# Designing a minibinder for a Segniliparus DUF5130 domain-containing protein

Target sequence: MSGDLVAHGERVPVVSTALDPEEPLTHLPFDIDQRVAVDDALVRATRDTGVQFSVRIGDLGADALAGAKQVFPHVPEAQRGVLIAISPNERKVVVVSGSGVERATEPVLQLGVAAATSVLSQAKGKARDSALVDATIAAIRVIASAIEPV

Starting binder: NVKVVEETMSEEEILEFIKNIIEEILDILKKKEGKMKDKDKKELKIAIDKIEVLYNKYKKLKKDKGASDKEIKEILQALFKALIKIIKKFNALQ

Predicted starting complex, target first:
């Protein structure tokens, strides 16, 4: 199966329930307004940095690091891009950057993870899905701000 | 490929992470002190002082049983903004 990855500033499709046969395809973590907000953050980050930003929200498996690494080659412009992969059930955040993104240094990626994690850790009860949107946007904005030209 | 970070962070782990960032920047500042312009050293010192103030405020608010979620969120936003700024400055000085 080829990925539905889209190049040239377009976001990677959010894969949530397509990998889990027990969840319906209409059970996405985001409603329409939330998806628009994530898309807007991705487009702005890509425009402001020249770096392709991609988001994956969904199950990454028992080893979230390995899962994110498996997704990474399939995102658009992987070597010049940043992937933010969030596994909501396990509350794990993984950020991966291509070797061509020199300004995406270790502290920058760690700061992005810390921002997303702090949003997720503050979410209570039924706010868990909206916290995913906020965490996603927070990570995008933090990393983009840290790597954009001065 | 670049560093991949996998985190499930408690509030204590977030504080430790921020502390480690501050310490890493201070260590690099020490190693490069003689090679830096006075203006750049002063700007980094001011930025580090600001981050330490915000870090200490965040620690205090997290221990305060009456602190609101809004107060905590505002301090975190200011702290991440300051950390972004110092990381960008540091990257520009390479």
């Amino acid at each position: 199966m080829s990925g539905d990855l889209v190049a040239h500033g377009e976001r990677v499709p959010v894969v949530s329930t397509a990998l889990d046969p027990e969840e319906p395809l209409t059970h996405l973590p985001f409603d329409i307004d939330q998806r628009v907000a994530v898309d807007d953050a991705l487009v702005r980050a890509t425009r402001d940095t020249g770096v392709q930003f991609s988001v994956r929200i969904g199950d990454l498996g028992a080893d979230a690091l390995a899962g994110a690494k498996q997704v990474f080659p399939h995102v658009p412009e992987a070597q010049r891009g940043v992937l933010i992969a969030i596994s909501p059930n396990e509350r794990k955040v993984v950020v991966v950057s291509g070797s061509g993104v020199e300004r995406a240094t270790e502290p920058v990626l760690q700061l992005g993870v810390a921002a997303a994690t702090s949003v997720l850790s503050q979410a209570k009860g039924k706010a868990r899905d909206s916290a995913l949107v906020d965490a996603t946007i927070a990570a995008i904005r933090v990393i983009a701000s840290a790597i954009e030209p001065v | 490929n670049v560093k991949v970070v996998e985190e499930t962070m408690s509030e204590e782990e977030i504080l430790e992470f921020i502390k480690n960032i501050i310490e890493e920047i201070l260590d690099i500042l020490k190693k490069k002190e003689g090679k830096m312009k006075d203006k750049d050293k002063k700007e980094l010192k001011i930025a580090i002082d600001k981050i330490e103030v915000l870090y200490n405020k965040y620690k205090k608010l997290k221990k305060d049983k009456g602190a609101s979620d809004k107060e905590i969120k505002e301090i975190l936003q200011a702290l991440f903004k300051a950390l972004i700024k110092i990381i960008k400055k540091f990257n520009a000085l390479q």

All structures and binding outcomes here are computational predictions, not measurements.

## The face of helix 3

The first candidate carries F80V and L83D in the binder's helix 3, and it underperforms the starting design in silico. Phe80 rests on the target's Leu111, Ala114 and Ala115, whereas the smaller valine meets Val142 instead. Asp83 still touches target Leu111, but puts a charge where leucine offers a hydrophobic partner. Either change could be responsible, and the start remains the incumbent.

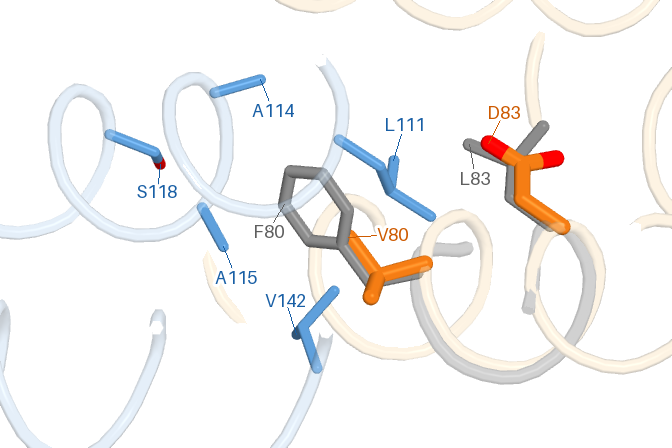
F80V and L83D near target Leu111, Ala114, Ala115 and Val142, with old side chains gray, new ones orange and target residues blue. Dashes in these pictures mark polar contacts in a single prediction; the text follows the consensus of the predictions, so the two can differ.

I84K, one turn along, is predicted to diminish binding sharply. Ile84 lies against the target's Val142 and Ser145, and with lysine the binder has no reliable placement. Burying a charge there is probably costly.

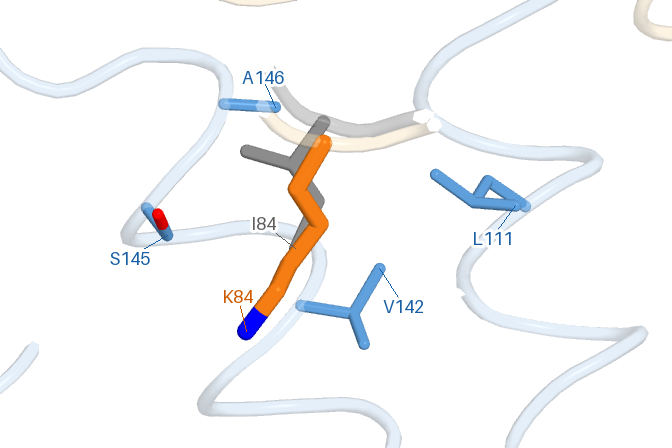
I84K beside target Val142 and Ser145.

For I84F with K88Y, the predicted effect is strongly negative. The pair replaces both Ile84 and a lysine that touches the target's Ser145 and Ala146 and forms a salt bridge with Glu148. The resulting pose is uncertain, so crowding by the rings and loss of the charge pair are only possibilities.

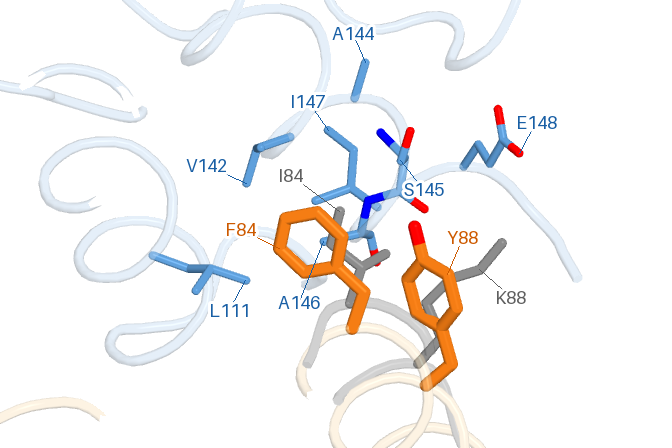
I84F and K88Y, overlaid on the earlier pose, near target Val142, Ser145 and Glu148.

## Strand 1 and the flanking helices

V4I with I72L leaves predicted binding about unchanged. In the binder's strand 1, Val4 contacts target Leu65 and Val96, while isoleucine only grazes Val95 and Val96. In helix 3, leucine gives up Ile72's faint contact with target Gln122. Neither mutation is kept.

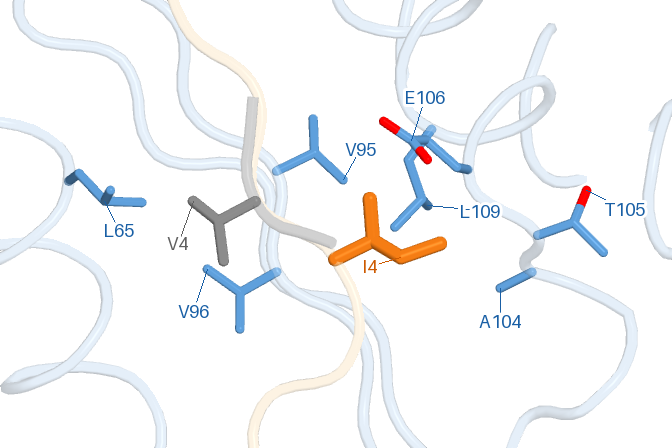
V4I near target Leu65, Val95 and Val96.

E24I, in the binder's helix 1, underperforms badly in silico. Glu24 only brushes target Pro107, yet the isoleucine variant cannot be positioned with confidence. So small a contact does not explain the result.

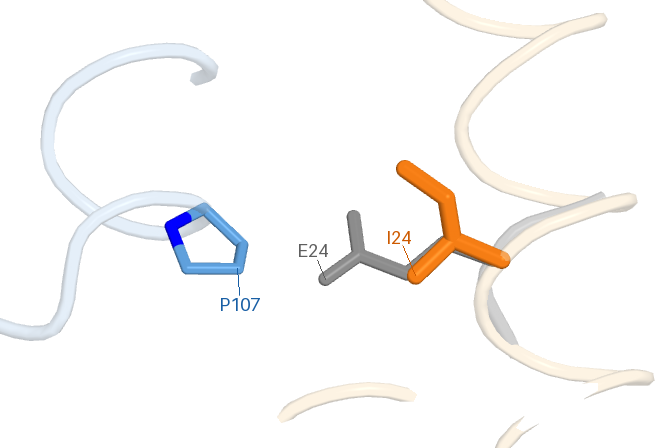
E24I, overlaid on the earlier pose, beside target Pro107.

Combining K3R with K88Y is predicted to diminish binding greatly. Lys3, in strand 1, makes glancing contacts with the target's Val95, Glu106 and Leu109, and no dependable complex emerges after the swaps. Tyrosine again removes the charge that pairs with target Glu148, so arginine cannot be singled out.

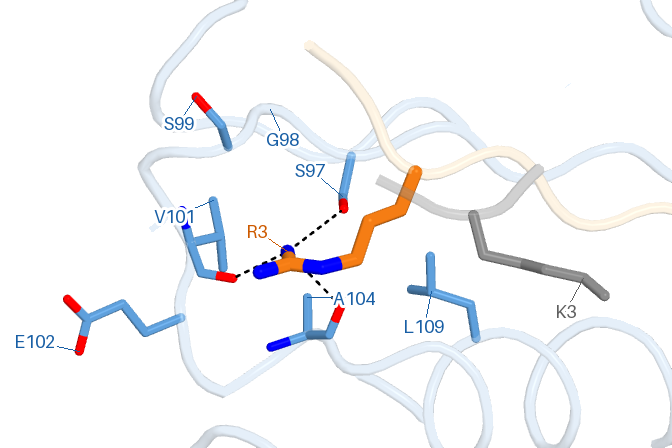
K3R near target Ser97, Ala104 and Leu109.

K3A alone outperforms the incumbent in silico. Alanine retains only a light touch on target Val95, while the binder's Asn1 gains a backbone-to-backbone hydrogen bond with target Ser97. Trimming the long, charged side chain plausibly lets the binder's strand settle against the target's. This candidate becomes the incumbent.

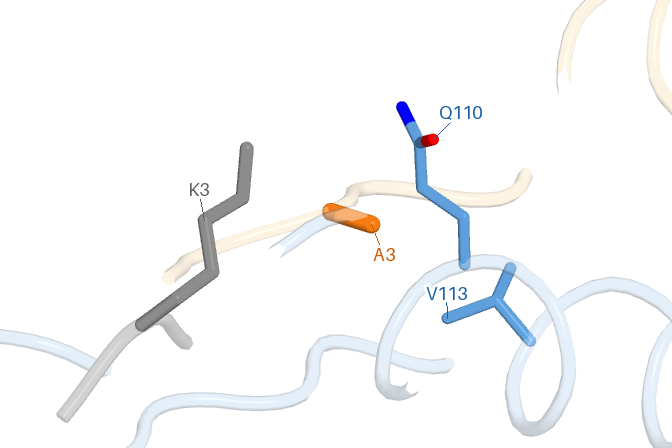
K3A near target Gln110 and Val113, with the old binder overlaid on the new pose.

## The N-terminus, loop and helical contacts

Next come N1T and I21H, with a strongly negative predicted effect. Thr1 lacks the backbone bond to target Ser97. In helix 1, Ile21 sits against the target's Gln110 and Leu111, but the more polar histidine only skims Pro107 and Gln110. The binder's Phe17 and Ile25 also lose packing, suggesting a wider loosening that could stem from either mutation.

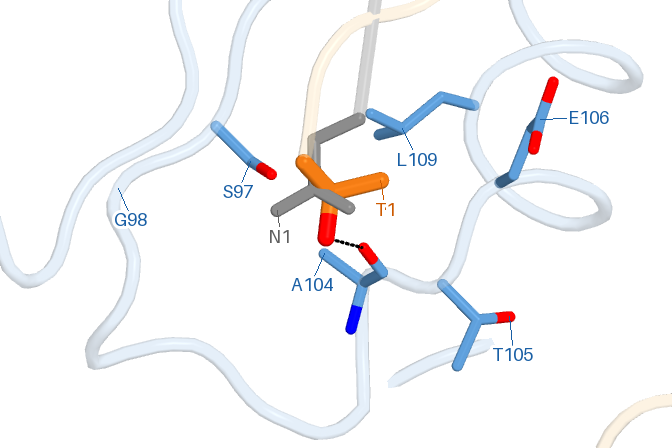
N1T near target Ser97, Ala104 and Glu106.

I72L with K88L falls far below the incumbent in silico. Here Lys88 hydrogen bonds to the backbone of target Ser145, pairs with Glu148 and rests on Val150. Leucine can make neither polar interaction, and the model finds no convincing arrangement. Since I72L appeared in a neutral candidate earlier, K88L is the likelier cause, though it is never tested alone.

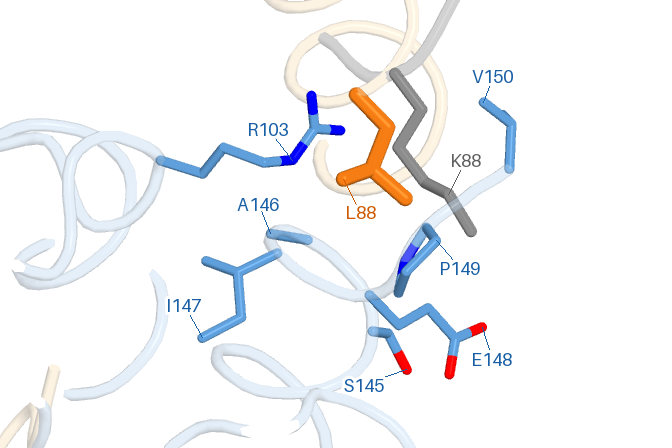
K88L, overlaid on the earlier pose, near target Ser145, Glu148 and Val150.

The pair E7K and I21A is predicted to diminish binding severely. Glu7, in the loop after strand 1, lightly touches target Arg91, and the variant's placement is unresolved. Lysine might be repelled by the target's Arg91 and Lys92, while alanine removes most of the side chain that covers target Leu111.

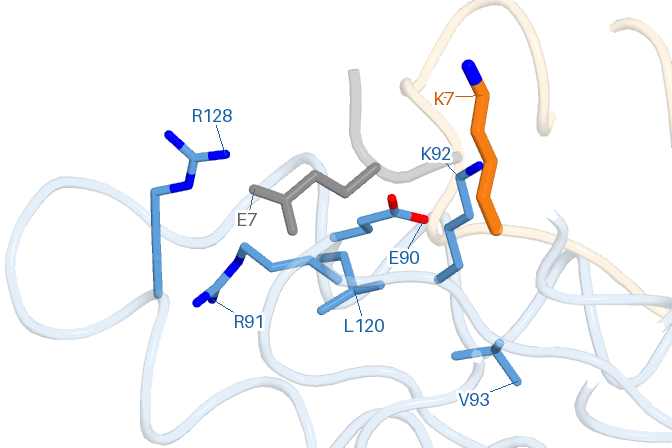
E7K, overlaid on the earlier pose, near target Arg91 and Lys92.

With E7D and I25Q, the candidate underperforms by a wide margin in silico. Asp7 gains a salt bridge to target Lys92, but Gln25 in helix 1 keeps little of isoleucine's contact with target Pro107. The binder's Phe17 also leaves target Val113, and its Ile21 leaves Leu111. The new charge pair apparently cannot offset the lost hydrophobic packing.

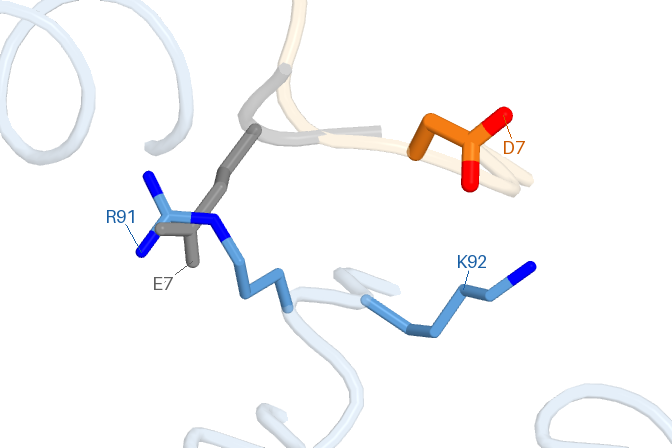
E7D beside target Arg91 and Lys92, with the old binder overlaid on the new pose.

## Along helix 3

The predicted effect of I72M is heavily negative. Methionine loses the marginal contact with target Gln122, and the binder's Glu24 comes away from target Pro107. Leucine lost the same Gln122 contact in a neutral candidate, so the cause is unclear.

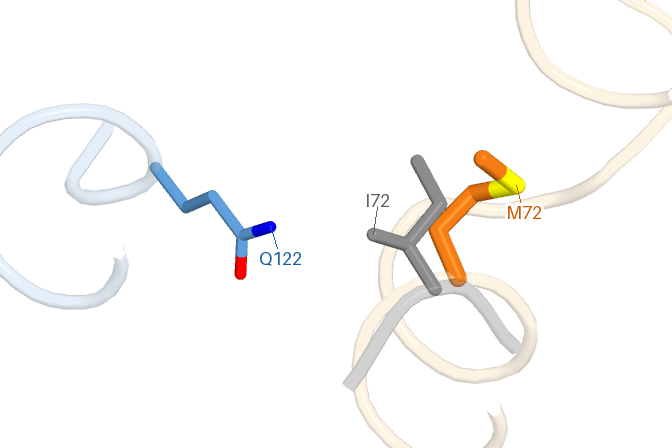
I72M beside target Gln122.

F80V, this time alone, is predicted to diminish binding substantially. Valine reaches the target's Leu111 and Val142 but leaves Ala114 and Ala115. Those small alanines probably create a shallow hollow that a broad ring fills better.

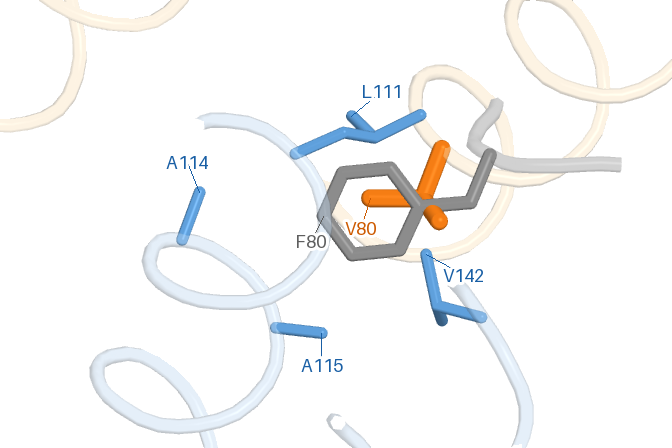
F80V among target Leu111, Ala114, Ala115 and Val142.

N1Q together with L83F greatly underperforms in silico. Gln1 loses the backbone bond to target Ser97, while Phe83 touches target Leu111 just as leucine does. The end of helix 3 gains contacts with the target's Ser145 and Ala146, but the binder's Phe17 and Ile25 lose theirs with Val113 and Pro107. The two mutations' contributions cannot be separated.

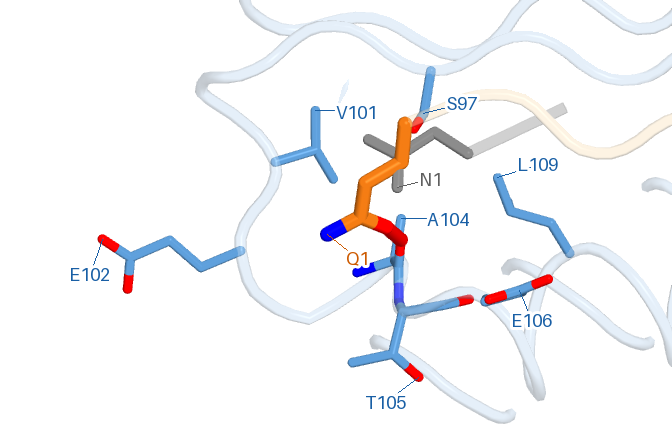
N1Q near target Ser97, Ala104 and Glu106.

## The edge of the target's sheet

N1K has an essentially neutral predicted effect. Lysine preserves the backbone bond to target Ser97 and adds contact with Ser99. Given the threonine and glutamine candidates, that bond may matter more than having asparagine here. The incumbent stays.

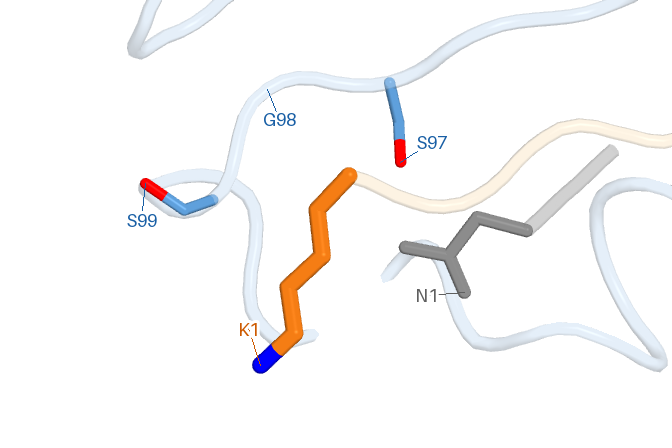
N1K near target Ser97 and Ser99, with the old binder overlaid on the new pose.

V5A with E7I is predicted to boost binding. Val5 only grazes target Val93, whereas Ala5 forms a backbone-to-backbone hydrogen bond with it. Ile7 makes the same kind of bond with target Arg91 and nestles against Arg91, Lys92, Val93 and Leu120. The binder's Ala3 also gains packing on target Leu109, and its Thr8 on Leu120 and Ser121. A smaller side chain at 5 and a hydrophobic one at 7 seem to extend the strand pairing, though neither is tested alone. Both join the incumbent.

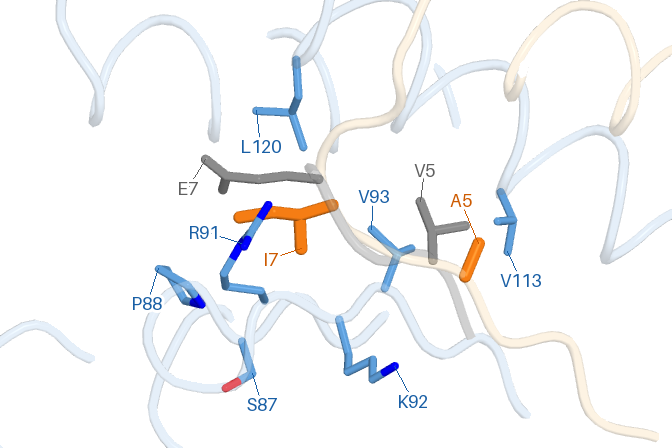
V5A and E7I near target Arg91, Lys92, Val93 and Leu120.

For V2P, the predicted effect is steeply negative. Val2 lies against the target's Leu65 and Val96, while proline makes only faint contact with Ser97, Gly98 and Ser99. The binder's Asn1 also loses its hydrogen bonds to target Ser97 and Ala104. Proline has no backbone NH and a restricted geometry, which likely disrupts this end of the strand.

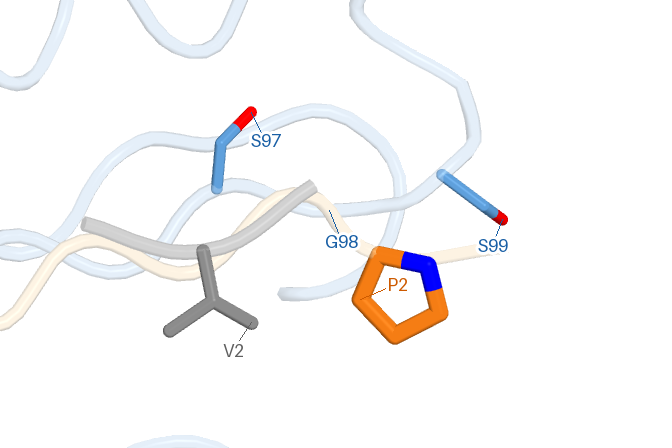
V2P near target Ser97, Gly98 and Ser99, with the old binder overlaid on the new pose.

## What this target wants from a binder

The best design carries K3A, V5A and E7I. It far outperforms the start in silico, with a confidently modelled interface.

Final sequence: NVAVAEITMSEEEILEFIKNIIEEILDILKKKEGKMKDKDKKELKIAIDKIEVLYNKYKKLKKDKGASDKEIKEILQALFKALIKIIKKFNALQ

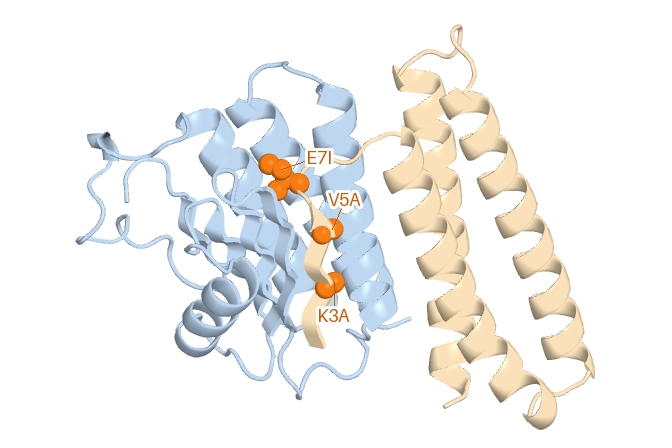
The final complex, with the target pale blue, the binder pale orange and side chains that differ from the start as orange spheres.

The predictions favor a binder strand that pairs with the target's sheet edge, with binder positions 1, 3, 5 and 7 making backbone bonds to Ser97, Val95, Val93 and Arg91. Small side chains suit 3 and 5, and a branched hydrophobic one suits 7. Between them, Val2 and Val4 cover target Leu65, and Glu6 pairs with target Lys92.

Against the target's helices, the models favor hydrophobic side chains: the binder's Phe17, Ile21, Ile25 and Leu83 along the stretch from Pro107 to Ala114, a large ring at 80, and isoleucine at 84. Lys88 supplies a positive charge for target Glu148, and every candidate replacing it fares poorly, though always with a second mutation.

The predictions argue against proline at binder position 2, lysine at 84, shrinking Phe80 and, less directly, polar or small residues at 21 and 25. Lightly contacting positions also deserve care, since E24I and I72M each carry a large predicted cost that their contacts do not explain.